Biochemist: How does a nanobody grip a mostly helical surface where greasy side chains lie among charged ones? It has to cover the former without stripping water from the latter and leaving them unpaired. That is the problem on this ANR family transcriptional regulator from Vibrio.

The target sequence is: MARKYSAYQKYIELAEQAALLERLNEYSEASIYWAEAVVCLLDTRSANLDWAVCRAEFCQHWATRLNVKKEQTHGA

The starting binder is: DVQLVESGGGLVQPGGSLRLSCAASGRTFSTYKMGWFRQAPGKEREFIGAINSLGGVIYYALSEYGRFTISRDNSKNTLYLQMNSLRPEDTAVYYCAANKRRGSLGAEDYQYWGQGTLVTVSS

Co-folded model of the target and the binder:
């Protein structure tokens, strides 16, 4: 029974960790967890796949913006 | 409308390393999600990983022990696959592929493919 849904269970665990990290503003780490969650669903037809891809890219966007701002301040 | 050419394949000993390059021609490389696939003789094509258009998000299907690393340099229109700790079962033709910015990462979602570069891991 439990083995039939292990890929979906792994997706849920990774997505919940990613969402927690987002709430903590840990966007770089959250993006990594969303990307791993996407891979759990690659061969499924889950509606969650598109959403997880969007979250991974959203988190990386914010991680990058924060790093660019820090680099500009540092180099000044 | 992008053309892809892989290079860097060859014969390597078990435990060795190899870096594959995928050169893209065309002005739209930075708008494509890029993927690496491989196909061993008699087997179906296998997804290795993908990288988003800006390079910040990387998806790995073969993430155990972190032997493979995907990167891209949009200023050089080039995608890379660094392979370490190679094993005989890594022997395959390796392909790069480009996908317009859509949600899926499966092989049927990639519109442009390179010709492939052969990697042989053998003593």
């Amino acid at each position: 029974m439990a083995r039939k849904y292990s890929a979906y269970q792994k997706y849920i665990e990774l997505a919940e960790q990613a969402a927690l990290l987002e709430r903590l503003n840990e966007y770089s780490e959250a993006s990594i967890y969303w990307a791993e969650a996407v891979v759990c669903l690659l061969d499924t037809r889950s509606a969650n796949l598109d959403w997880a891809v969007c979250r991974a890219e959203f988190c990386q966007h914010w991680a990058t913006r924060l790093n660019v701002k820090k680099e500009q301040t540092h180099g000044a | 409308d992008v053309q892809l050419v892989e290079s860097g394949g060859g014969l390597v000993q078990p435990g060795g390393s190899l870096r594959l390059s995928c050169a893209a021609s065309g002005r739209t490389f930075s708008t494509y999600k890029m993927g690496w696939f491989r196909q061993a003789p008699g087997k179906e094509r296998e997804f290795i990983g993908a990288i988003n258009s800006l390079g910040g998000v990387i998806y790995y299907a073969l993430s155990e022990y972190g032997r493979f690393t995907i990167s891209r340099d949009n200023s050089k229109n080039t995608l890379y696959l660094q392979m370490n700790s190679l094993r005989p079962e890594d022997t395959a033709v390796y392909y790069c592929a480009a996908n317009k910015r859509r949600g899926s990462l499966g092989a049927e979602d990639y519109q442009y493919w390179g010709q492939g570069t052969l990697v042989t891991v053998s003593s």

Structural biologist: All structures and binding outcomes here are computed predictions, not measurements. Numbering runs sequentially along each chain, without an antibody scheme. Each variant alters the best design so far.

Biochemist: Are glycine 56 to serine in the binder's CDR2 loop and leucine 105 to proline in CDR3 likely to make it stickier?

Structural biologist: The starting binder has no reliable placement, so its contacts are unknown. This variant is likely less sticky. It cannot be placed either, and the start stays.

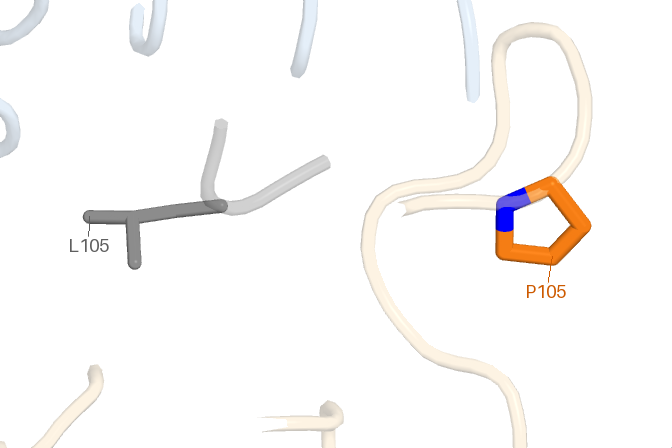
Leucine 105 to proline, old binder overlaid on the new pose, with old side chain gray, new orange and no target residue (otherwise blue) near enough to draw. In every panel, a dashed line is a polar contact in that particular model; the description keeps to bonds found in a majority of the models.

Biochemist: Does leucine 105 to glutamine give better affinity?

Structural biologist: No, predicted affinity is poorer. Both replacements reduce hydrophobic surface, which might matter, but there are no dependable contacts to check.

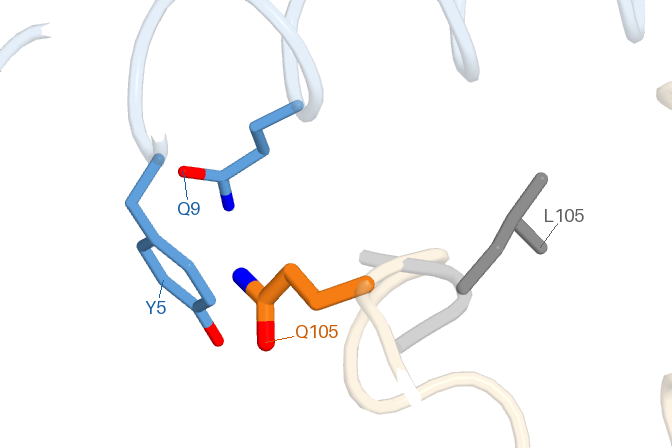
Leucine 105 to glutamine near target Tyr5 and Gln9, old binder overlaid on the new pose.

Biochemist: Does binding get worse or better with lysine 33 to valine, in CDR1?

Structural biologist: Worse, most likely. A positive charge goes, but with the docking uncertain I cannot name a lost partner.

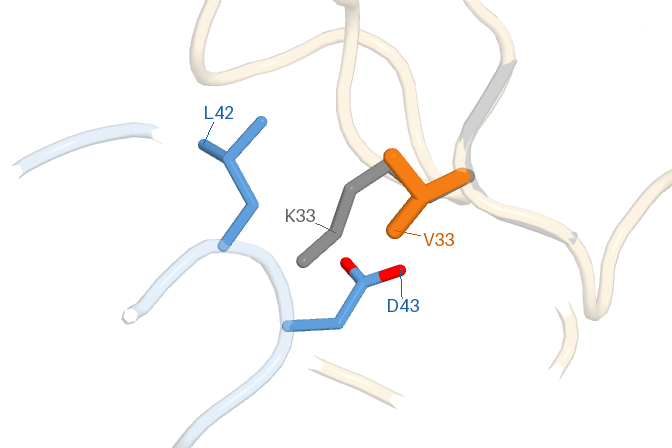
Lysine 33 to valine near target Leu42 and Asp43, old binder overlaid on the new pose.

Biochemist: What is the expected effect of glycine 56 to glutamine with isoleucine 58 to leucine, in CDR2?

Structural biologist: They are expected to diminish binding. The placement remains unsettled and offers no explanation.

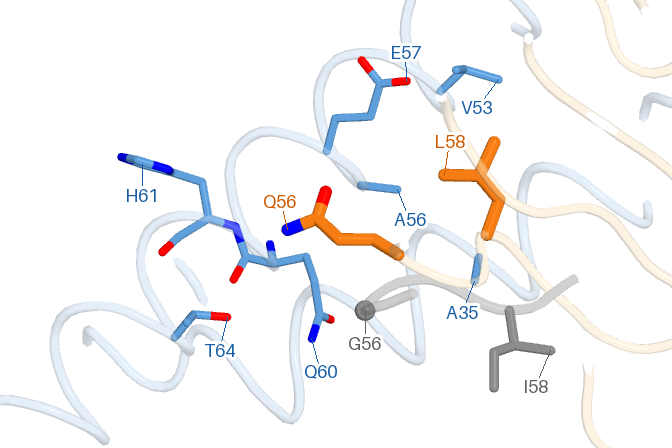
Glycine 56 to glutamine and isoleucine 58 to leucine, with target residues including Ala56, Glu57 and Gln60.

Biochemist: Is valine 57 to alanine, also in CDR2, likely to make it stickier?

Structural biologist: No, likely less sticky. Alanine offers less packing surface, a tentative reason without a trustworthy structure. We still hold the starting design.

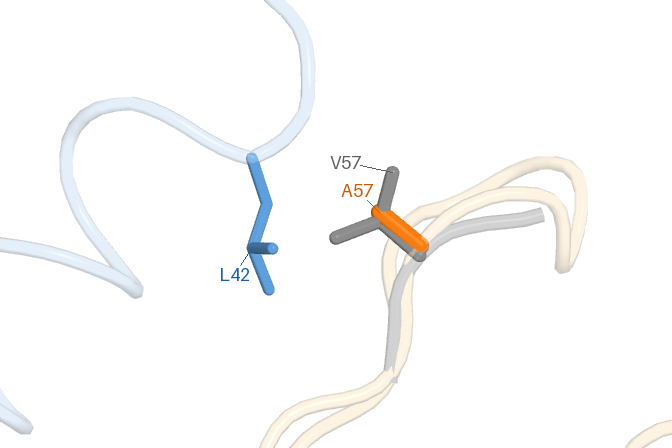
Valine 57 to alanine near target Leu42, old binder overlaid on the new pose.

Biochemist: Do leucine 54 to tryptophan in CDR2 and alanine 107 to arginine in CDR3 give better affinity?

Structural biologist: Yes, better predicted affinity, and both carry forward. A credible pose emerges: Trp54 lies against target Glu57 and Gln60 and hydrogen-bonds to the latter. Arg107 has no consistent partner. That suggests the broad indole ring is responsible, though the changes come together.

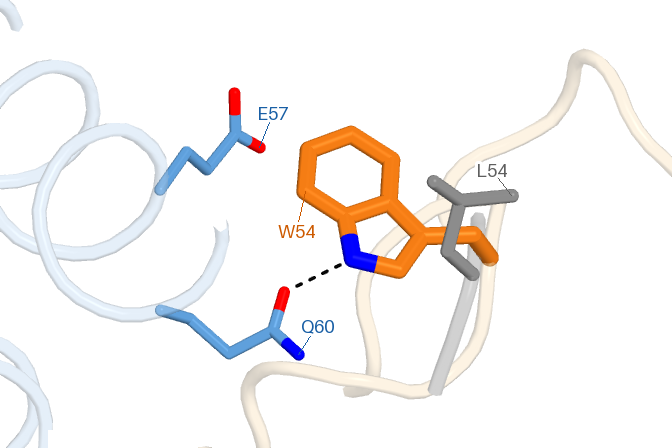
Leucine 54 to tryptophan beside target Glu57 and Gln60.

Biochemist: Is binding worse or better with tyrosine 59 to phenylalanine, in CDR2?

Structural biologist: Tyr59 rests on target Ala35 and Val38. Binding is most likely worse, and the pose becomes uncertain. Only a hydroxyl is removed, so it seems to matter, although the contacts don't show why.

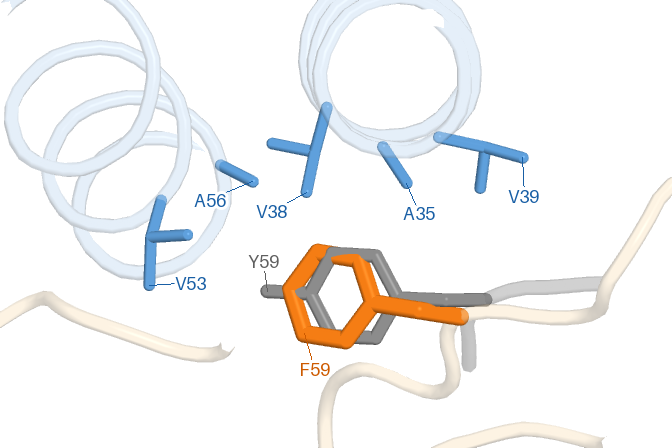
Tyrosine 59 to phenylalanine, with target residues including Ala35, Val38 and Val39.

Biochemist: What should we expect from lysine 33 to tryptophan with leucine 105 to valine?

Structural biologist: Lys33 grazes target Glu57, and Leu105 sits against target Leu42. Expect greatly diminished binding, with no dependable pose. Losing a positive charge near an acid could hurt, as could shortening a hydrophobic contact.

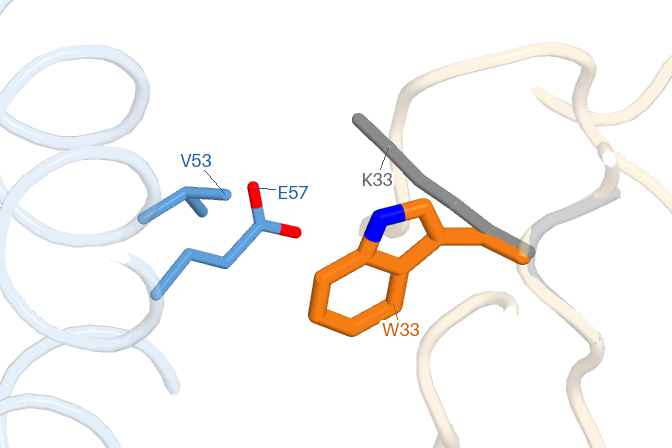
Lysine 33 to tryptophan, overlaid on the earlier pose near target Val53 and Glu57.

Biochemist: Would serine 104 to phenylalanine and glycine 106 to serine, in CDR3, make it stickier?

Structural biologist: Ser104 brushes target Leu49, and Gly106 brushes target Leu42. The variant is likely far less sticky, and its placement is unclear. Perhaps the ring lacks room despite its greasy neighbour.

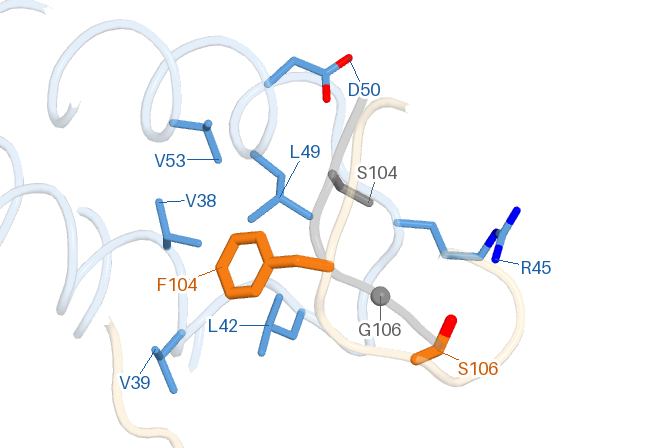
Serine 104 to phenylalanine and glycine 106 to serine, overlaid on the earlier pose near target Leu42, Arg45 and Leu49.

Biochemist: Do asparagine 52 to serine and glycine 55 to phenylalanine, in CDR2, improve affinity?

Structural biologist: Asn52 just reaches target Glu57, while Gly55 makes no lasting contact. Predicted affinity is poorer, with no clear docking. Glycine may permit a backbone turn that phenylalanine resists, but the change at 52 could also contribute.

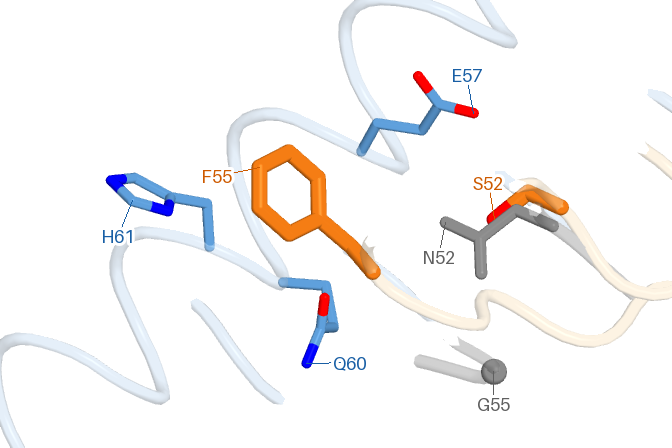
Asparagine 52 to serine and glycine 55 to phenylalanine, overlaid on the earlier pose near target Glu57, Gln60 and His61.

Biochemist: Worse or better if glycine 55 to phenylalanine comes with glycine 103 to tyrosine, in CDR3?

Structural biologist: Gly103 lightly touches target Asp50, and Gly55 is unpartnered. Much worse, most likely. No reliable pose remains, possibly because both loops trade flexibility for bulk.

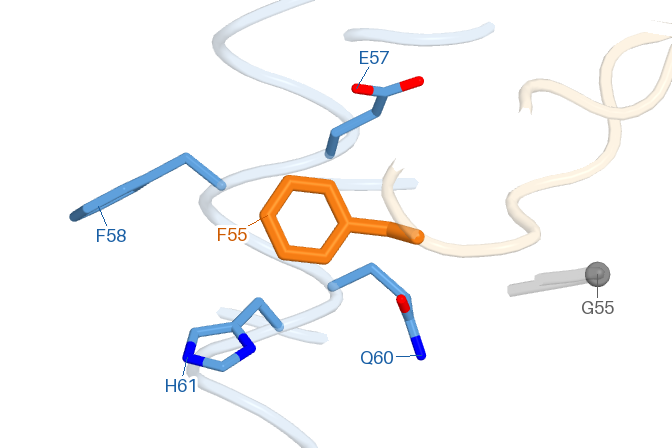
Glycine 55 to phenylalanine, overlaid on the earlier pose near target Glu57, Phe58, Gln60 and His61.

Biochemist: And the expected effect of glycine 55 to phenylalanine with glycine 106 to serine?

Structural biologist: Of these glycines, only Gly106 meets the target, faintly, at Leu42. Binding is expected to fall sharply. The interface is unresolved, and altered loop shape is one possible cause.

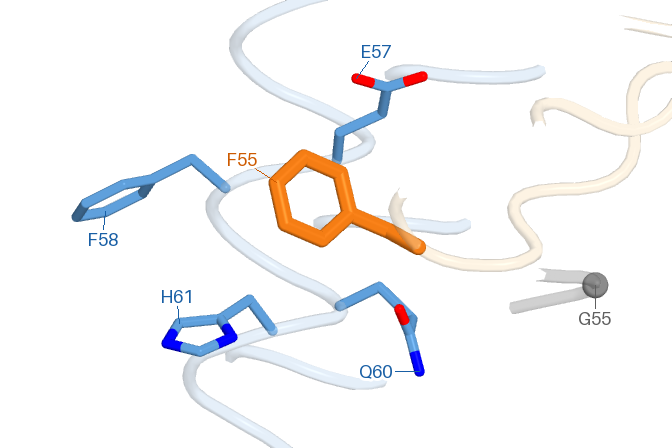
Glycine 55 to phenylalanine, superimposed on the earlier pose beside target Glu57, Phe58, Gln60 and His61.

Biochemist: Is the binder stickier with glycine 55 to phenylalanine plus serine 104 to phenylalanine?

Structural biologist: The old pair offers only Ser104's light touch on target Leu49. It is likely much less sticky, again without a settled pose. Every Phe55 variant fares worse, though none isolates it. The Trp54 and Arg107 design remains the best so far.

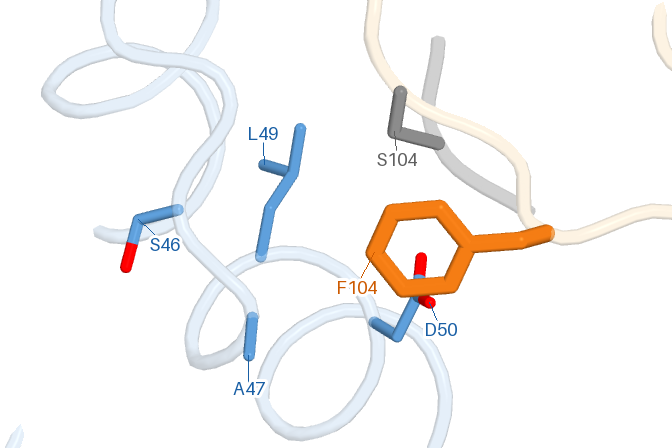
Serine 104 to phenylalanine, overlaid on the earlier pose near target Ser46, Ala47, Leu49 and Asp50.

Biochemist: Do tryptophan 54 to phenylalanine and glycine 106 to asparagine give better affinity than that design has?

Structural biologist: Trp54 engages target Glu57 and Gln60, while Gly106 skims target Leu42. Yes, predicted affinity is better, and both changes stay. Phe54 has no stable contact, but Asn106 hydrogen-bonds to the backbone of target Asp43, and the binder's Arg107 backbone also bonds to Asp43. These bonds plausibly outweigh the contacts lost at 54.

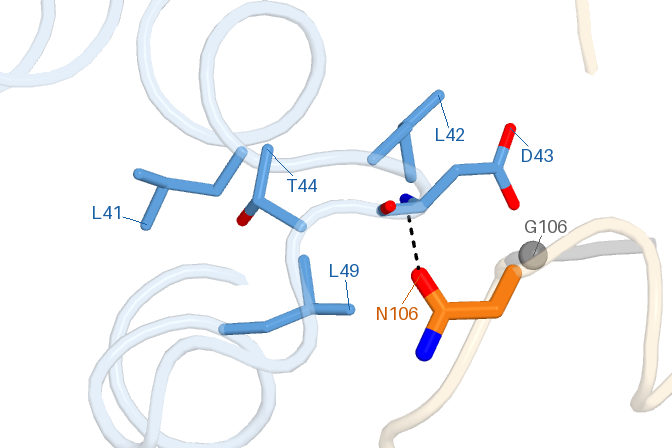
Glycine 106 to asparagine, with target residues including Leu42, Asp43 and Thr44.

Biochemist: Does binding get worse or better with threonine 31 to serine, in CDR1, and asparagine 106 to glycine?

Structural biologist: Thr31 has no regular partner, and Asn106 holds the target's Asp43 backbone. Far worse, most likely, and the pose loses definition. I suspect the missing amide, though Ser31 may contribute.

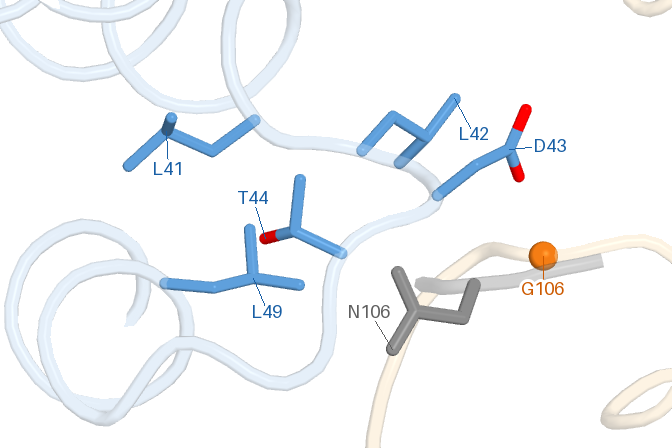
Asparagine 106 to glycine, with target residues including Leu42, Asp43 and Thr44.

Biochemist: What is expected of glycine 103 to tyrosine with serine 104 to proline?

Structural biologist: Both old residues skim target Leu49 and Asp50, and Gly103 also reaches target Val53. Binding is expected to diminish greatly, with no convincing placement. A bulky ring beside a rigid proline may distort CDR3.

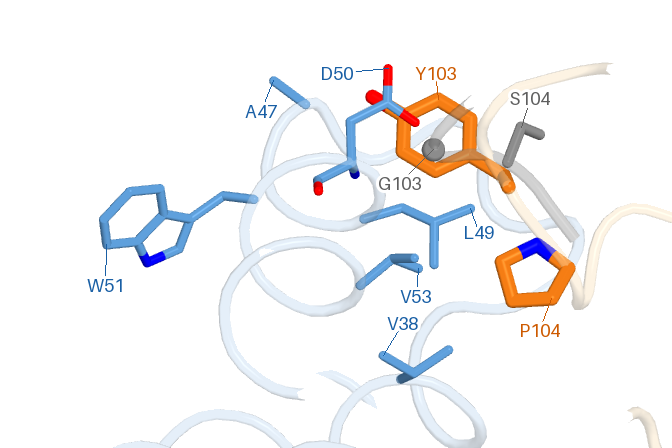
Glycine 103 to tyrosine and serine 104 to proline, overlaid on the earlier pose near target Leu49, Asp50 and Val53.

Biochemist: Are glycine 103 to asparagine and asparagine 106 to histidine likely to make it stickier?

Structural biologist: They replace Gly103's light contacts and Asn106's bond to target Asp43. No, likely less sticky, so neither is kept. Asn103 grazes target Asp50, Val53 and Cys54. His106 hydrogen-bonds to the target's Thr44 backbone and Asp50, and leans on its Arg45 and Leu49. Binder Leu105 gains packing against target Val53. However, the bonds from 106 and 107 to Asp43 disappear, and they may be worth more than these additions.

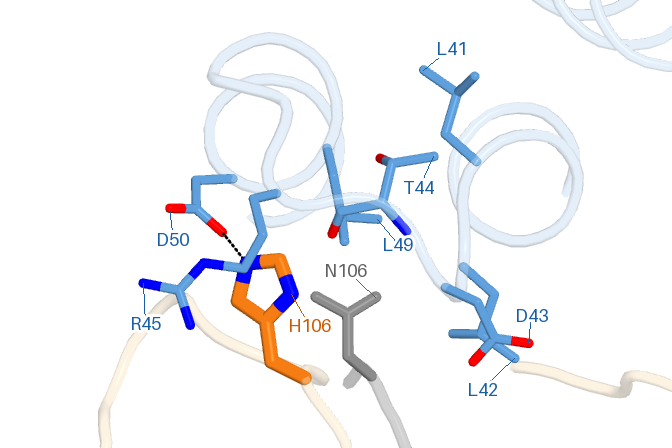
Asparagine 106 to histidine, with target residues including Asp43, Thr44, Arg45, Leu49 and Asp50.

Biochemist: Does phenylalanine 54 to tryptophan give better affinity than the best design so far?

Structural biologist: Phe54 has no persistent hold on the target. Yes, predicted affinity is better, and the change is kept. Trp54 again lies against target Glu57 and hydrogen-bonds to target Gln60. Indole probably suits this spot because it reaches farther and has an NH donor that phenylalanine lacks.

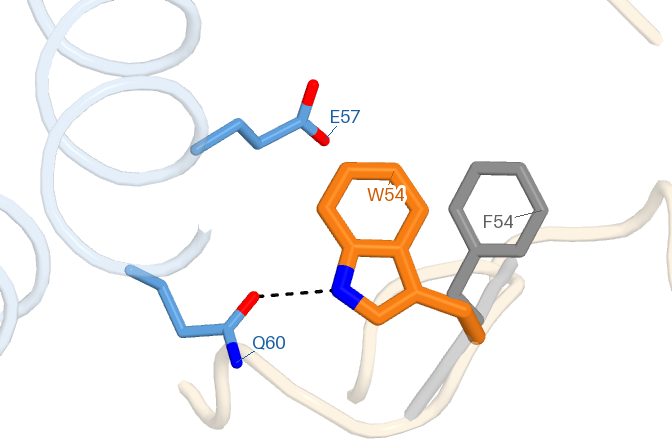
Phenylalanine 54 to tryptophan beside target Glu57 and Gln60.

Biochemist: Which design is best overall?

Structural biologist: That one, carrying leucine 54 to tryptophan, glycine 106 to asparagine and alanine 107 to arginine. Its predicted binding is far better than the start's, with moderate confidence in the interface.

Its sequence is: DVQLVESGGGLVQPGGSLRLSCAASGRTFSTYKMGWFRQAPGKEREFIGAINSWGGVIYYALSEYGRFTISRDNSKNTLYLQMNSLRPEDTAVYYCAANKRRGSLNREDYQYWGQGTLVTVSS

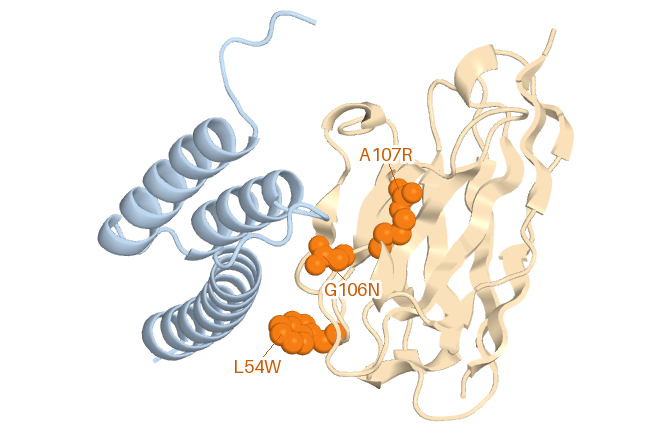
The whole final complex, target pale blue and binder pale orange, with side chains that differ from the start as orange spheres.

Biochemist: So what does this target want from a binder?

Structural biologist: The predictions favor packing against its helices and hydrogen bonds to its loop. In CDR2, that means a large aromatic donor, Trp54, at target Glu57 and Gln60. Compact, hydrophobic Val57 fits against target Ala56, Glu57 and Gln60, while Tyr59, hydroxyl included, covers target Ala35 and Val38. Framework Phe47 supplies a greasy ring for target Leu42.

In CDR3 they favor a small amide at 106 for the target's Asp43 backbone. Asn106 is the only difference between this design and the earlier Trp54 and Arg107 one, so it earns credit of its own. Acidic Glu108 forms a salt bridge with target Arg45. Arg107 bonds to target Asp43 through its own backbone, so the need for arginine there is unproven.

The predictions disfavor trimming Val57 or Tyr59 and, in the starting binder, valine at 33 or glutamine at 105. They also argue against aromatic bulk at 55, 103 and 104, although that evidence comes entirely from paired changes.